Mutating a minibinder against a BclA C-terminal domain protein

The target is a BclA C-terminal domain-containing protein from Oscillospiraceae, possibly just one domain of it.

Target sequence: MSAAATDVTGHIVQESTTQLLLQPGVYLIAYHFAANLLTAGYLQITPGYGGRGHLEYGVYNRTGIDNTSVSGSASFIISVEEATRFSLNSNSSVTVRDGEATLVILALQPSREA

Starting binder, 77 residues: DDDDEVEIIIVDARASLQVLDPERGIYLLTITLRFAEMSPADPDGALGFSIPWLAPVPEPNGVARAPPAVLRLRRPR

Predicted complex (target, then binder):
Amino acid sequence: MSAAATDVTGHIVQESTTQLLLQPGVYLIAYHFAANLLTAGYLQITPGYGGRGHLEYGVYNRTGIDNTSVSGSASFIISVEEATRFSLNSNSSVTVRDGEATLVILALQPSREA
Amino acid sequence: DDDDEVEIIIVDARASLQVLDPERGIYLLTITLRFAEMSPADPDGALGFSIPWLAPVPEPNGVARAPPAVLRLRRPR
């Protein structure tokens, strides 16, 4: 699919169900997550790229009571110099229910200034 | 293998691709996932996994959906 696409579809390729491959460029990335934690515990979302988790762009929710709704979002800009895998990684201590996750990526592939 | 698996019950998965400037390669990808449950196979451990965006990246200015699914994912090790 992406191999037959115009230059637009070549910037972000779905490499697997969990990994997006970002071609070199500048990207604005935003995400939102909302869900219910069935029992007291935590949920942490961490963007993963460049060979590590980026806790500075993560979201952490902890509750001391059962059956509690949590949510969070973050947005950031990254400059990618070589093809890079991107994922959102979830880590929770409890079952998560009735949730939704949204990932928005705006490709800002600036022409090199000439 | 059963001891590090997470089960995810997905009820809706969508993606849209908006081409904002085809000459400059500026576009907006929006991917959503709605799920009924994400549950651990191991109640004592933290549940580490990557969020599965089931809907494929669609054609330019298009949308795509994936049908409901139940996935079993292994923790990365």
């Amino acid at each position: 699919m992406s191999a037959a696409a115009t230059d637009v579809t070549g910037h972000i390729v779905q490499e697997s169900t969990t990994q997006l491959l970002l071609q070199p460029g500048v990207y604005l990335i935003a995400y939102h997550f909302a869900a219910n934690l069935l029992t007291a515990g935590y949920l942490q979302i961490t963007p993963g790229y460049g060979g590590r988790g980026h806790l500075e762009y993560g979201v952490y929710n902890r509750t001391g009571i059962d059956n509690t709704s949590v949510s969070g979002s973050a947005s950031f800009i990254i400059s990618v110099e070589e093809a890079t895998r991107f994922s959102l990684n979830s880590n929770s201590s409890v079952t998560v229910r009735d949730g939704e996750a949204t990932l928005v990526i705006l490709a800002l592939q600036p022409s090199r200034e000439a | 293998d059963d001891d590090d698996e997470v089960e995810i019950i997905i009820v809706d998965a969508r993606a849209s691709l908006q081409v904002l400037d085809p000459e400059r390669g500026i576009y907006l990808l929006t991917i959503t996932l709605r799920f009924a449950e994400m549950s651990p196979a191991d109640p004592d451990g933290a549940l580490g996994f990557s969020i599965p965006w089931l809907a494929p990246v669609p054609e330019p200015n298009g949308v795509a959906r994936a049908p409901p699914a139940v996935l079993r994912l292994r923790r990365p090790r």

The site consists mainly of two target strands, Gly99 to Leu108 and Ser87 to Ser92, which pair with the binder's second and third strands, respectively. Nothing here has been made or assayed, so structures and binding effects alike are predictions. Each variant is built from and compared with the parent, the best design so far. Mutated residues are always the binder's, and the partners they touch are the target's.

1. Y27S and E59D. Binder Tyr27 lies against target Val8, His11, Ile12 and Ala107 and hydrogen bonds to the backbone of the first three, while Glu59 only grazes Met1. With both mutations in place, predicted binding is worse. Ser27 keeps just the backbone pairing with Ala107. Losing the ring's contacts is the likely cost, though the two mutations are not separated.

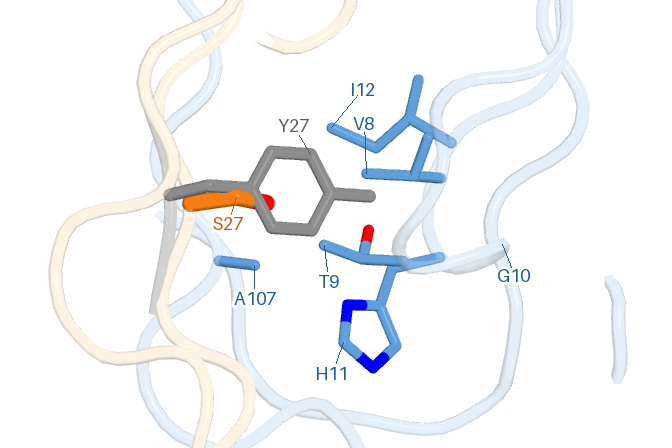
Y27S near target Val8 to Ile12 and Ala107, with the old side chain gray, the new one orange and target residues blue. The close-ups each come from a single predicted structure, whose polar contacts are dashed; a bond that most other predictions lack is treated as absent in the text.

2. R34V and F35K. Arg34 forms a salt bridge with target Glu100, and Phe35 sits against Phe33, Val96 and Gly99. Should these mutations be made, recognition is expected to deteriorate sharply. No reliable bound structure emerges. Putting a charged lysine into a hydrophobic patch is a plausible cause, but the salt bridge goes too.

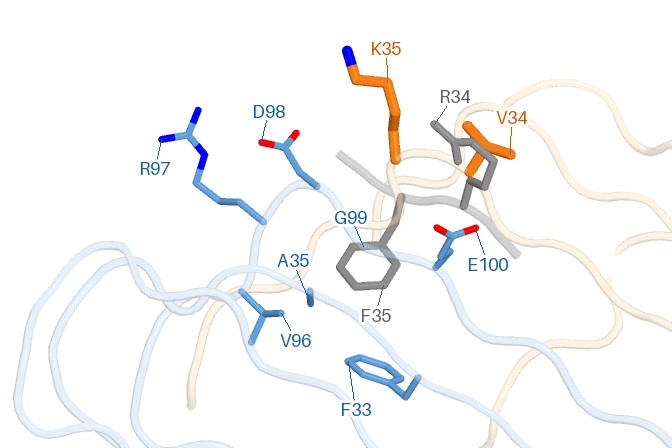
F35K and R34V laid onto the parent's pose, near target Phe33, Val96 and Glu100.

3. G48N and V57L. Gly48 brushes target Ser90 and Asn91, and the Val57 backbone hydrogen bonds to Gln14. The pair leaves the modelled binder about as sticky as before. Leu57 now rests on Ile12 and Gln14 without that bond, perhaps an even trade, and Asn48 hardly reaches Ser90.

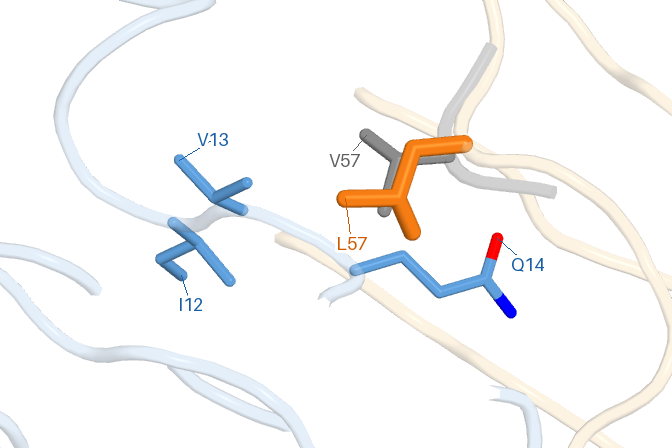
V57L beside target Ile12, Val13 and Gln14.

4. F35Q and S50N. Phe35 occupies the patch at target Phe33 and Val96, while Ser50 touches Thr18 and hydrogen bonds to Asn89. With these mutations present, computed binding appears greatly diminished. The binder cannot be placed with confidence. This second polar replacement of Phe35 suggests the patch needs a hydrophobic partner, although neither variant changes it alone.

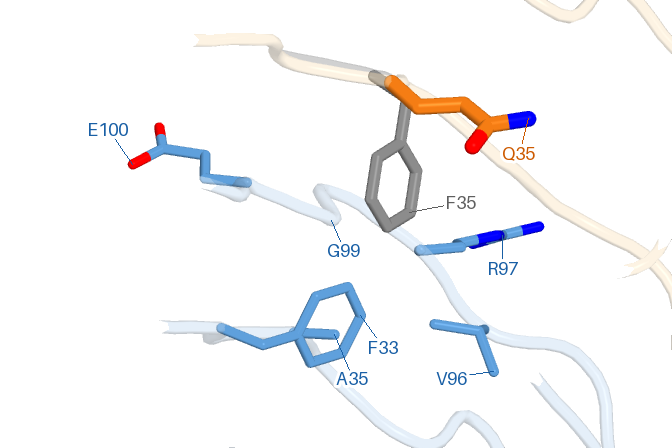
F35Q with target Phe33, Val96 and Gly99.

5. P52Q and W53T. Pro52 skims target Thr17 and Thr18. Trp53 nestles against Leu88, Ala101 and Leu103, with its backbone bonded to Gln14 and Thr17. The change is predicted to hurt binding badly. The binder shifts, with Gln52 on Ser87 and Thr53 bonded to the Phe86 backbone. Threonine probably cannot fill the hydrophobic space the indole leaves.

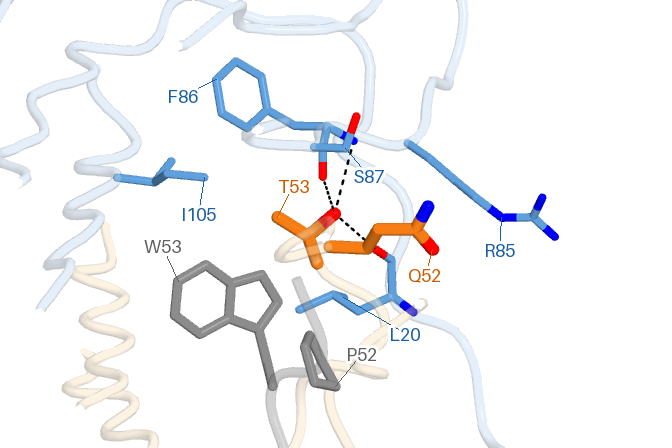
W53T and P52Q near target Phe86 and Ser87, with the parent laid onto the new pose.

6. P22V and V57I. Pro22 has no lasting contact, and Val57 makes its backbone bond to target Gln14. With these in place, the binder is modelled to bind about the same. Ile57 lies along Ile12, Val13 and Gln14, and Val22 just reaches Ala5 and Val8. Again, extra bulk at position 57 seems to buy little.

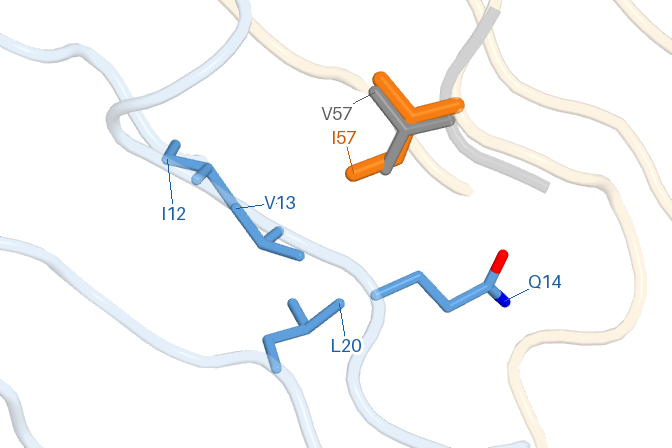
V57I beside target Ile12, Val13 and Gln14.

7. R24I and L29I. Arg24 grazes target Gln109, while Leu29 touches Ile12 and pairs with the Ile105 backbone. Make both mutations and predicted recognition deteriorates. Ile29 keeps both contacts, and Ile24 has no stable partner. Binder Ile31 and Thr32 lose their packing against target Leu20 and Thr102, so the strand may sit less snugly.

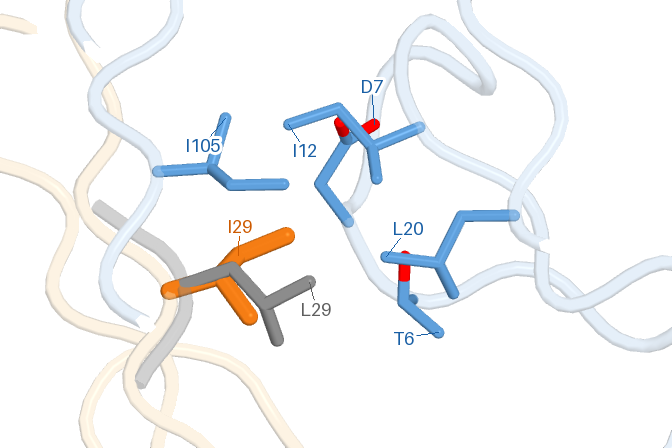
L29I among target Ile12, Leu20 and Ile105.

8. Y27W and T32H. Tyr27 contacts and hydrogen bonds to the target's Val8 to Ile12 stretch, and Thr32 rests on Thr102. The mutations render the binder no more or less sticky in the prediction. Trp27 gives up the hydroxyl's bonds but adds contact with Ile105 and the target's own Tyr27, while His32 hydrogen bonds to Glu100. These gains may offset the loss.

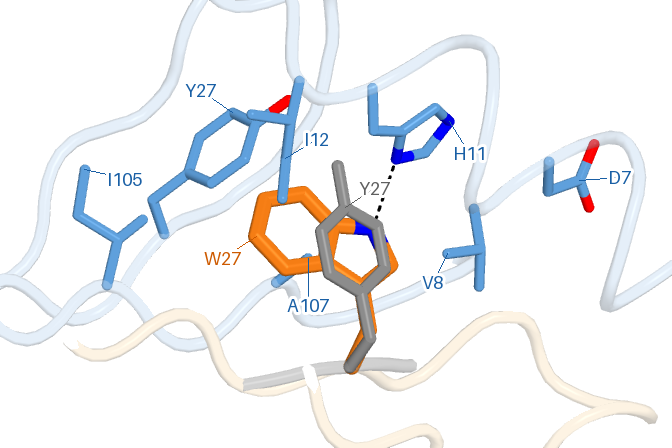
Y27W among target Val8, His11, Ile12, Tyr27, Ile105 and Ala107.

9. G48N and F49V. In the third strand, Gly48 brushes target Ser90 and Asn91, and Phe49 leans on Ser90 while pairing with its backbone. In their presence, predicted binding is enhanced, and this variant becomes the parent. Val49 keeps the pairing and adds another bond from its backbone to Ser90, while Asn48 makes only slight contact. A compact, strand-favoring valine may suit this polar surface better than a ring, though Asn48 could contribute.

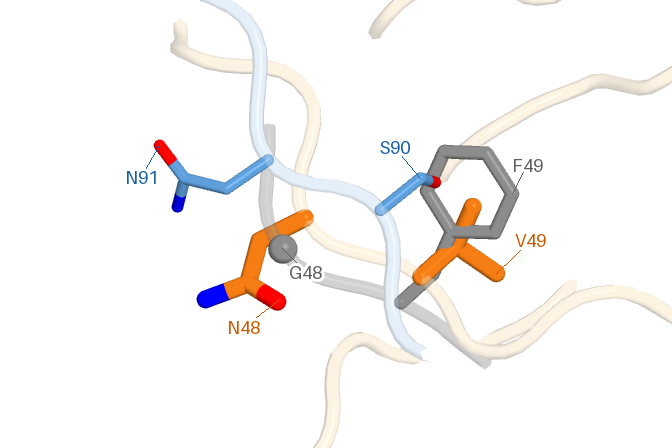
F49V and G48N opposite target Ser90 and Asn91.

10. L33Y and V49S. Leu33 pairs with the backbone of target Ala101, and Val49 with that of Ser90. This change hurts computed binding severely. Both pairings survive, Tyr33 adds packing against Ala101, and Ser49 hydrogen bonds to Ser90, so the contacts do not explain the drop. One guess is that aliphatic side chains here support the binder's own structure.

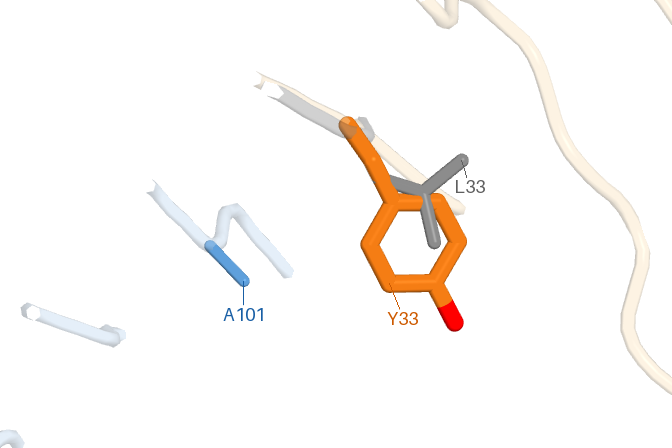
L33Y next to target Ala101.

11. L17H and Y27Q. Leu17 scarcely meets target Val8, while Tyr27 covers Val8, His11, Ile12 and Ala107. With both in place, the binder is expected to bind much as the parent does. His17 makes no lasting contact. Gln27 touches Val8, bonds to its backbone and stays paired with Ala107. Glutamine reaches this loop where serine does not, so length may matter more than aromaticity.

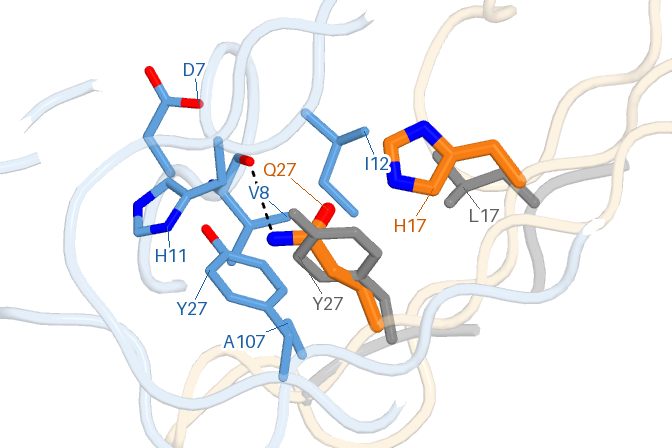
Y27Q and L17H near target Val8, His11, Ile12 and Ala107.

12. L47V and S50D. Leu47 pairs with and lies against target Ser92, and Ser50 touches Thr18 and bonds to Asn89. Should both be made, recognition is predicted to improve, making this the new parent. Val47 keeps the Ser92 contacts. Asp50 retains serine's partners and adds Ser87 and a hydrogen bond to Gln19, while binder Asn48 and Val49 now also bond to target Asn89. The richer polar network is a likely reason, though either mutation may help form it.

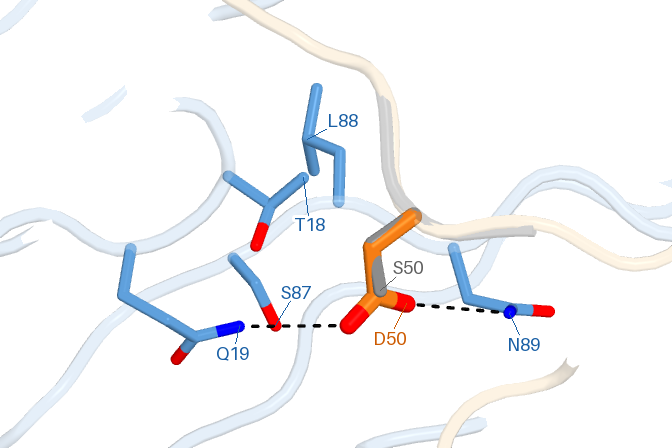
S50D among target Thr18, Gln19, Ser87 and Asn89.

13. D2P and P76R. Near the binder's two ends, Asp2 has no stable contact and Pro76 grazes target Asn89. The change is neutral for modelled binding. Pro2 and Arg76 are just as uninvolved, which is probably why.

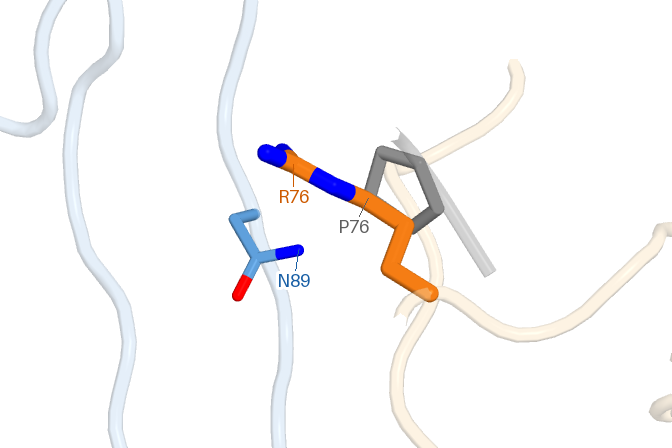
P76R near target Asn89.

14. I31L and S39R. Ile31 touches target Leu20 and pairs with the Leu103 backbone, while Ser39 rests on Thr95. These mutations leave predicted stickiness about where it was. Leu31 keeps both contacts and adds packing against Leu103, and Arg39 stays on Thr95. Both positions apparently tolerate swaps like these.

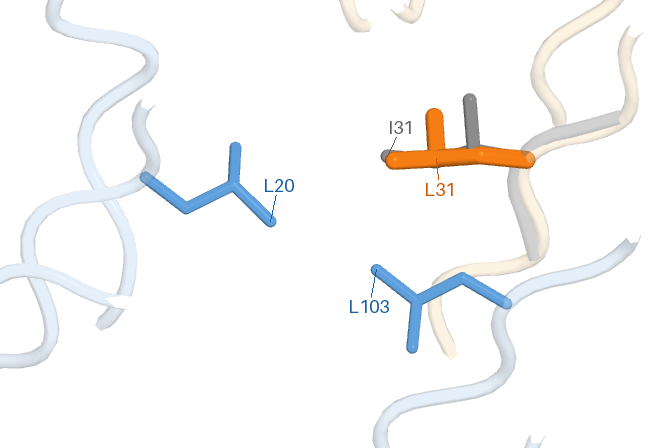
I31L with target Leu20 and Leu103.

15. S39D and N48S. Ser39 touches target Thr95, while Asn48 bonds to Asn89 and lies against Asn91. With the pair present, computed binding appears much weaker. Asp39 gains a hydrogen bond to Thr95, and Ser48 keeps Asn89 but loses Asn91. Such modest differences hardly account for so large a fall, though the lost contact or the new negative charge could play a part.

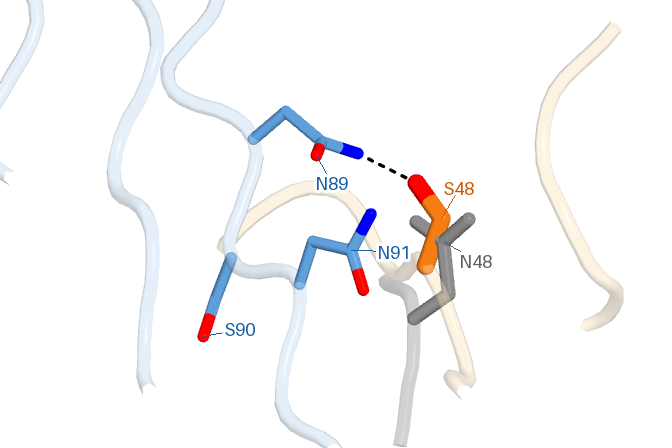
N48S opposite target Asn89, Ser90 and Asn91.

16. T30V and R34M. Thr30 lightly brushes target Thr102 to Val104, and Arg34 makes its salt bridge with Glu100. With these in place, the binder is predicted to bind about equally well. Val30 settles on Val104, and Met34 still lies against Glu100. The salt bridge thus looks dispensable, unless Val30 is compensating, which points further toward Phe35 in variant 2.

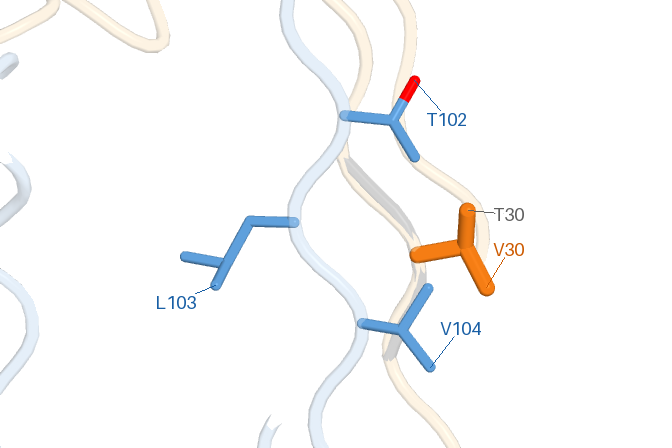
T30V beside target Thr102, Leu103 and Val104.

17. V47L and V49F. Val47 and Val49 pair with target Ser92 and Ser90, and these mutations restore the starting residues. Should they be made, modelled recognition deteriorates. The backbone bonds persist, with Leu47 now against Thr95 and Phe49 against Ser90, but binder Ile51 loses target Ala101. Since Asn48 and Asp50 are unchanged, at least one valine matters, perhaps because beta-branching steadies the strand.

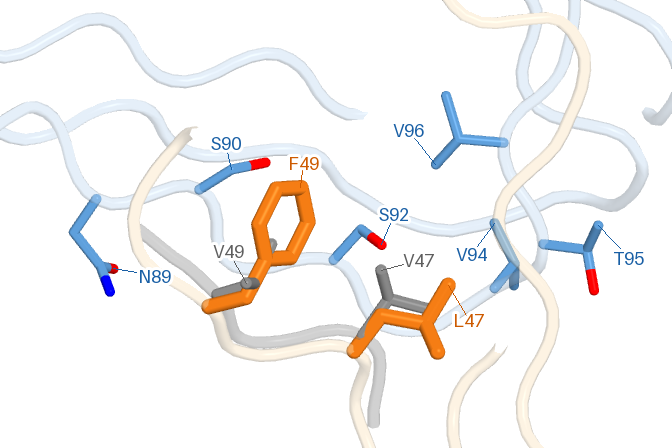
V47L and V49F near target Asn89, Ser90, Ser92 and Thr95.

18. L28H and I51N. Leu28 covers target Val104 and Leu106, and Ile51 tucks among Phe33, Leu88, Ser90 and Ala101. The change is predicted to hurt binding heavily. No dependable complex forms in the model. Two largely hydrophobic contacts receive polar side chains at once, and either could be responsible.

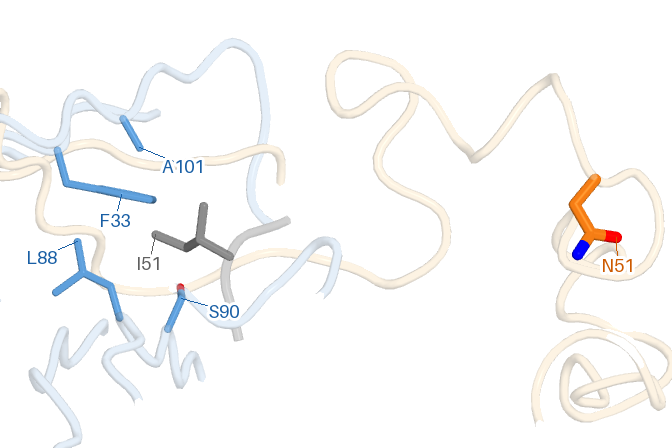
I51N laid onto the parent's pose, among target Phe33, Leu88, Ser90 and Ala101.

The best design overall is variant 12, which carries L47V, G48N, F49V and S50D, all in the third strand. Its interface is confidently modelled, and it is predicted to bind far better than the starting design.

Final sequence: DDDDEVEIIIVDARASLQVLDPERGIYLLTITLRFAEMSPADPDGAVNVDIPWLAPVPEPNGVARAPPAVLRLRRPR

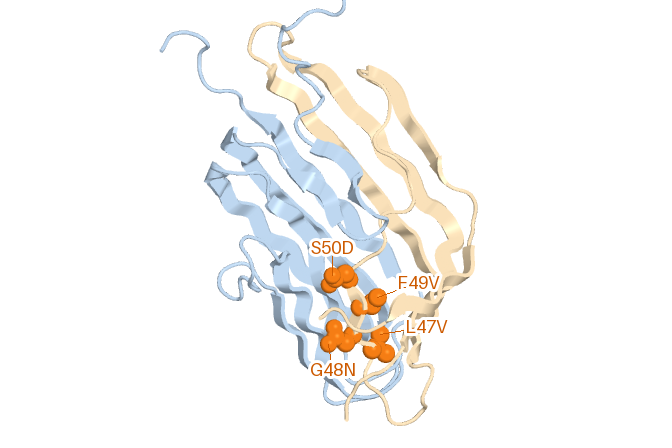
The final complex, with the target pale blue, the binder pale orange and side chains that differ from the start as orange spheres.

For this target, the predictions favor a binder that pairs its backbone with both strands of the site and anchors itself with hydrophobic side chains. Binder Phe35, Ile51 and Trp53 cover target Phe33, Leu88, Val96, Ala101 and Leu103, while binder Leu28 covers target Val104 and Leu106. Binder position 27 seems to need enough length to reach the target's Val8 loop, which tyrosine, tryptophan and glutamine all provide. Along the more polar Ser87 to Ser92 strand, the favored pattern alternates valines at binder positions 47 and 49 with hydrogen-bonding Asn48 and Asp50.

The mutations come in pairs, so blame at any single position is an inference. Still, the predictions argue against polar replacements of the hydrophobic anchors, serine at 27, 48 or 49, and a return to the bulkier pair at 47 and 49. L29I, L33Y and S39D also deserve caution. The binder's ends and position 57 look tolerant, but show no predicted gain.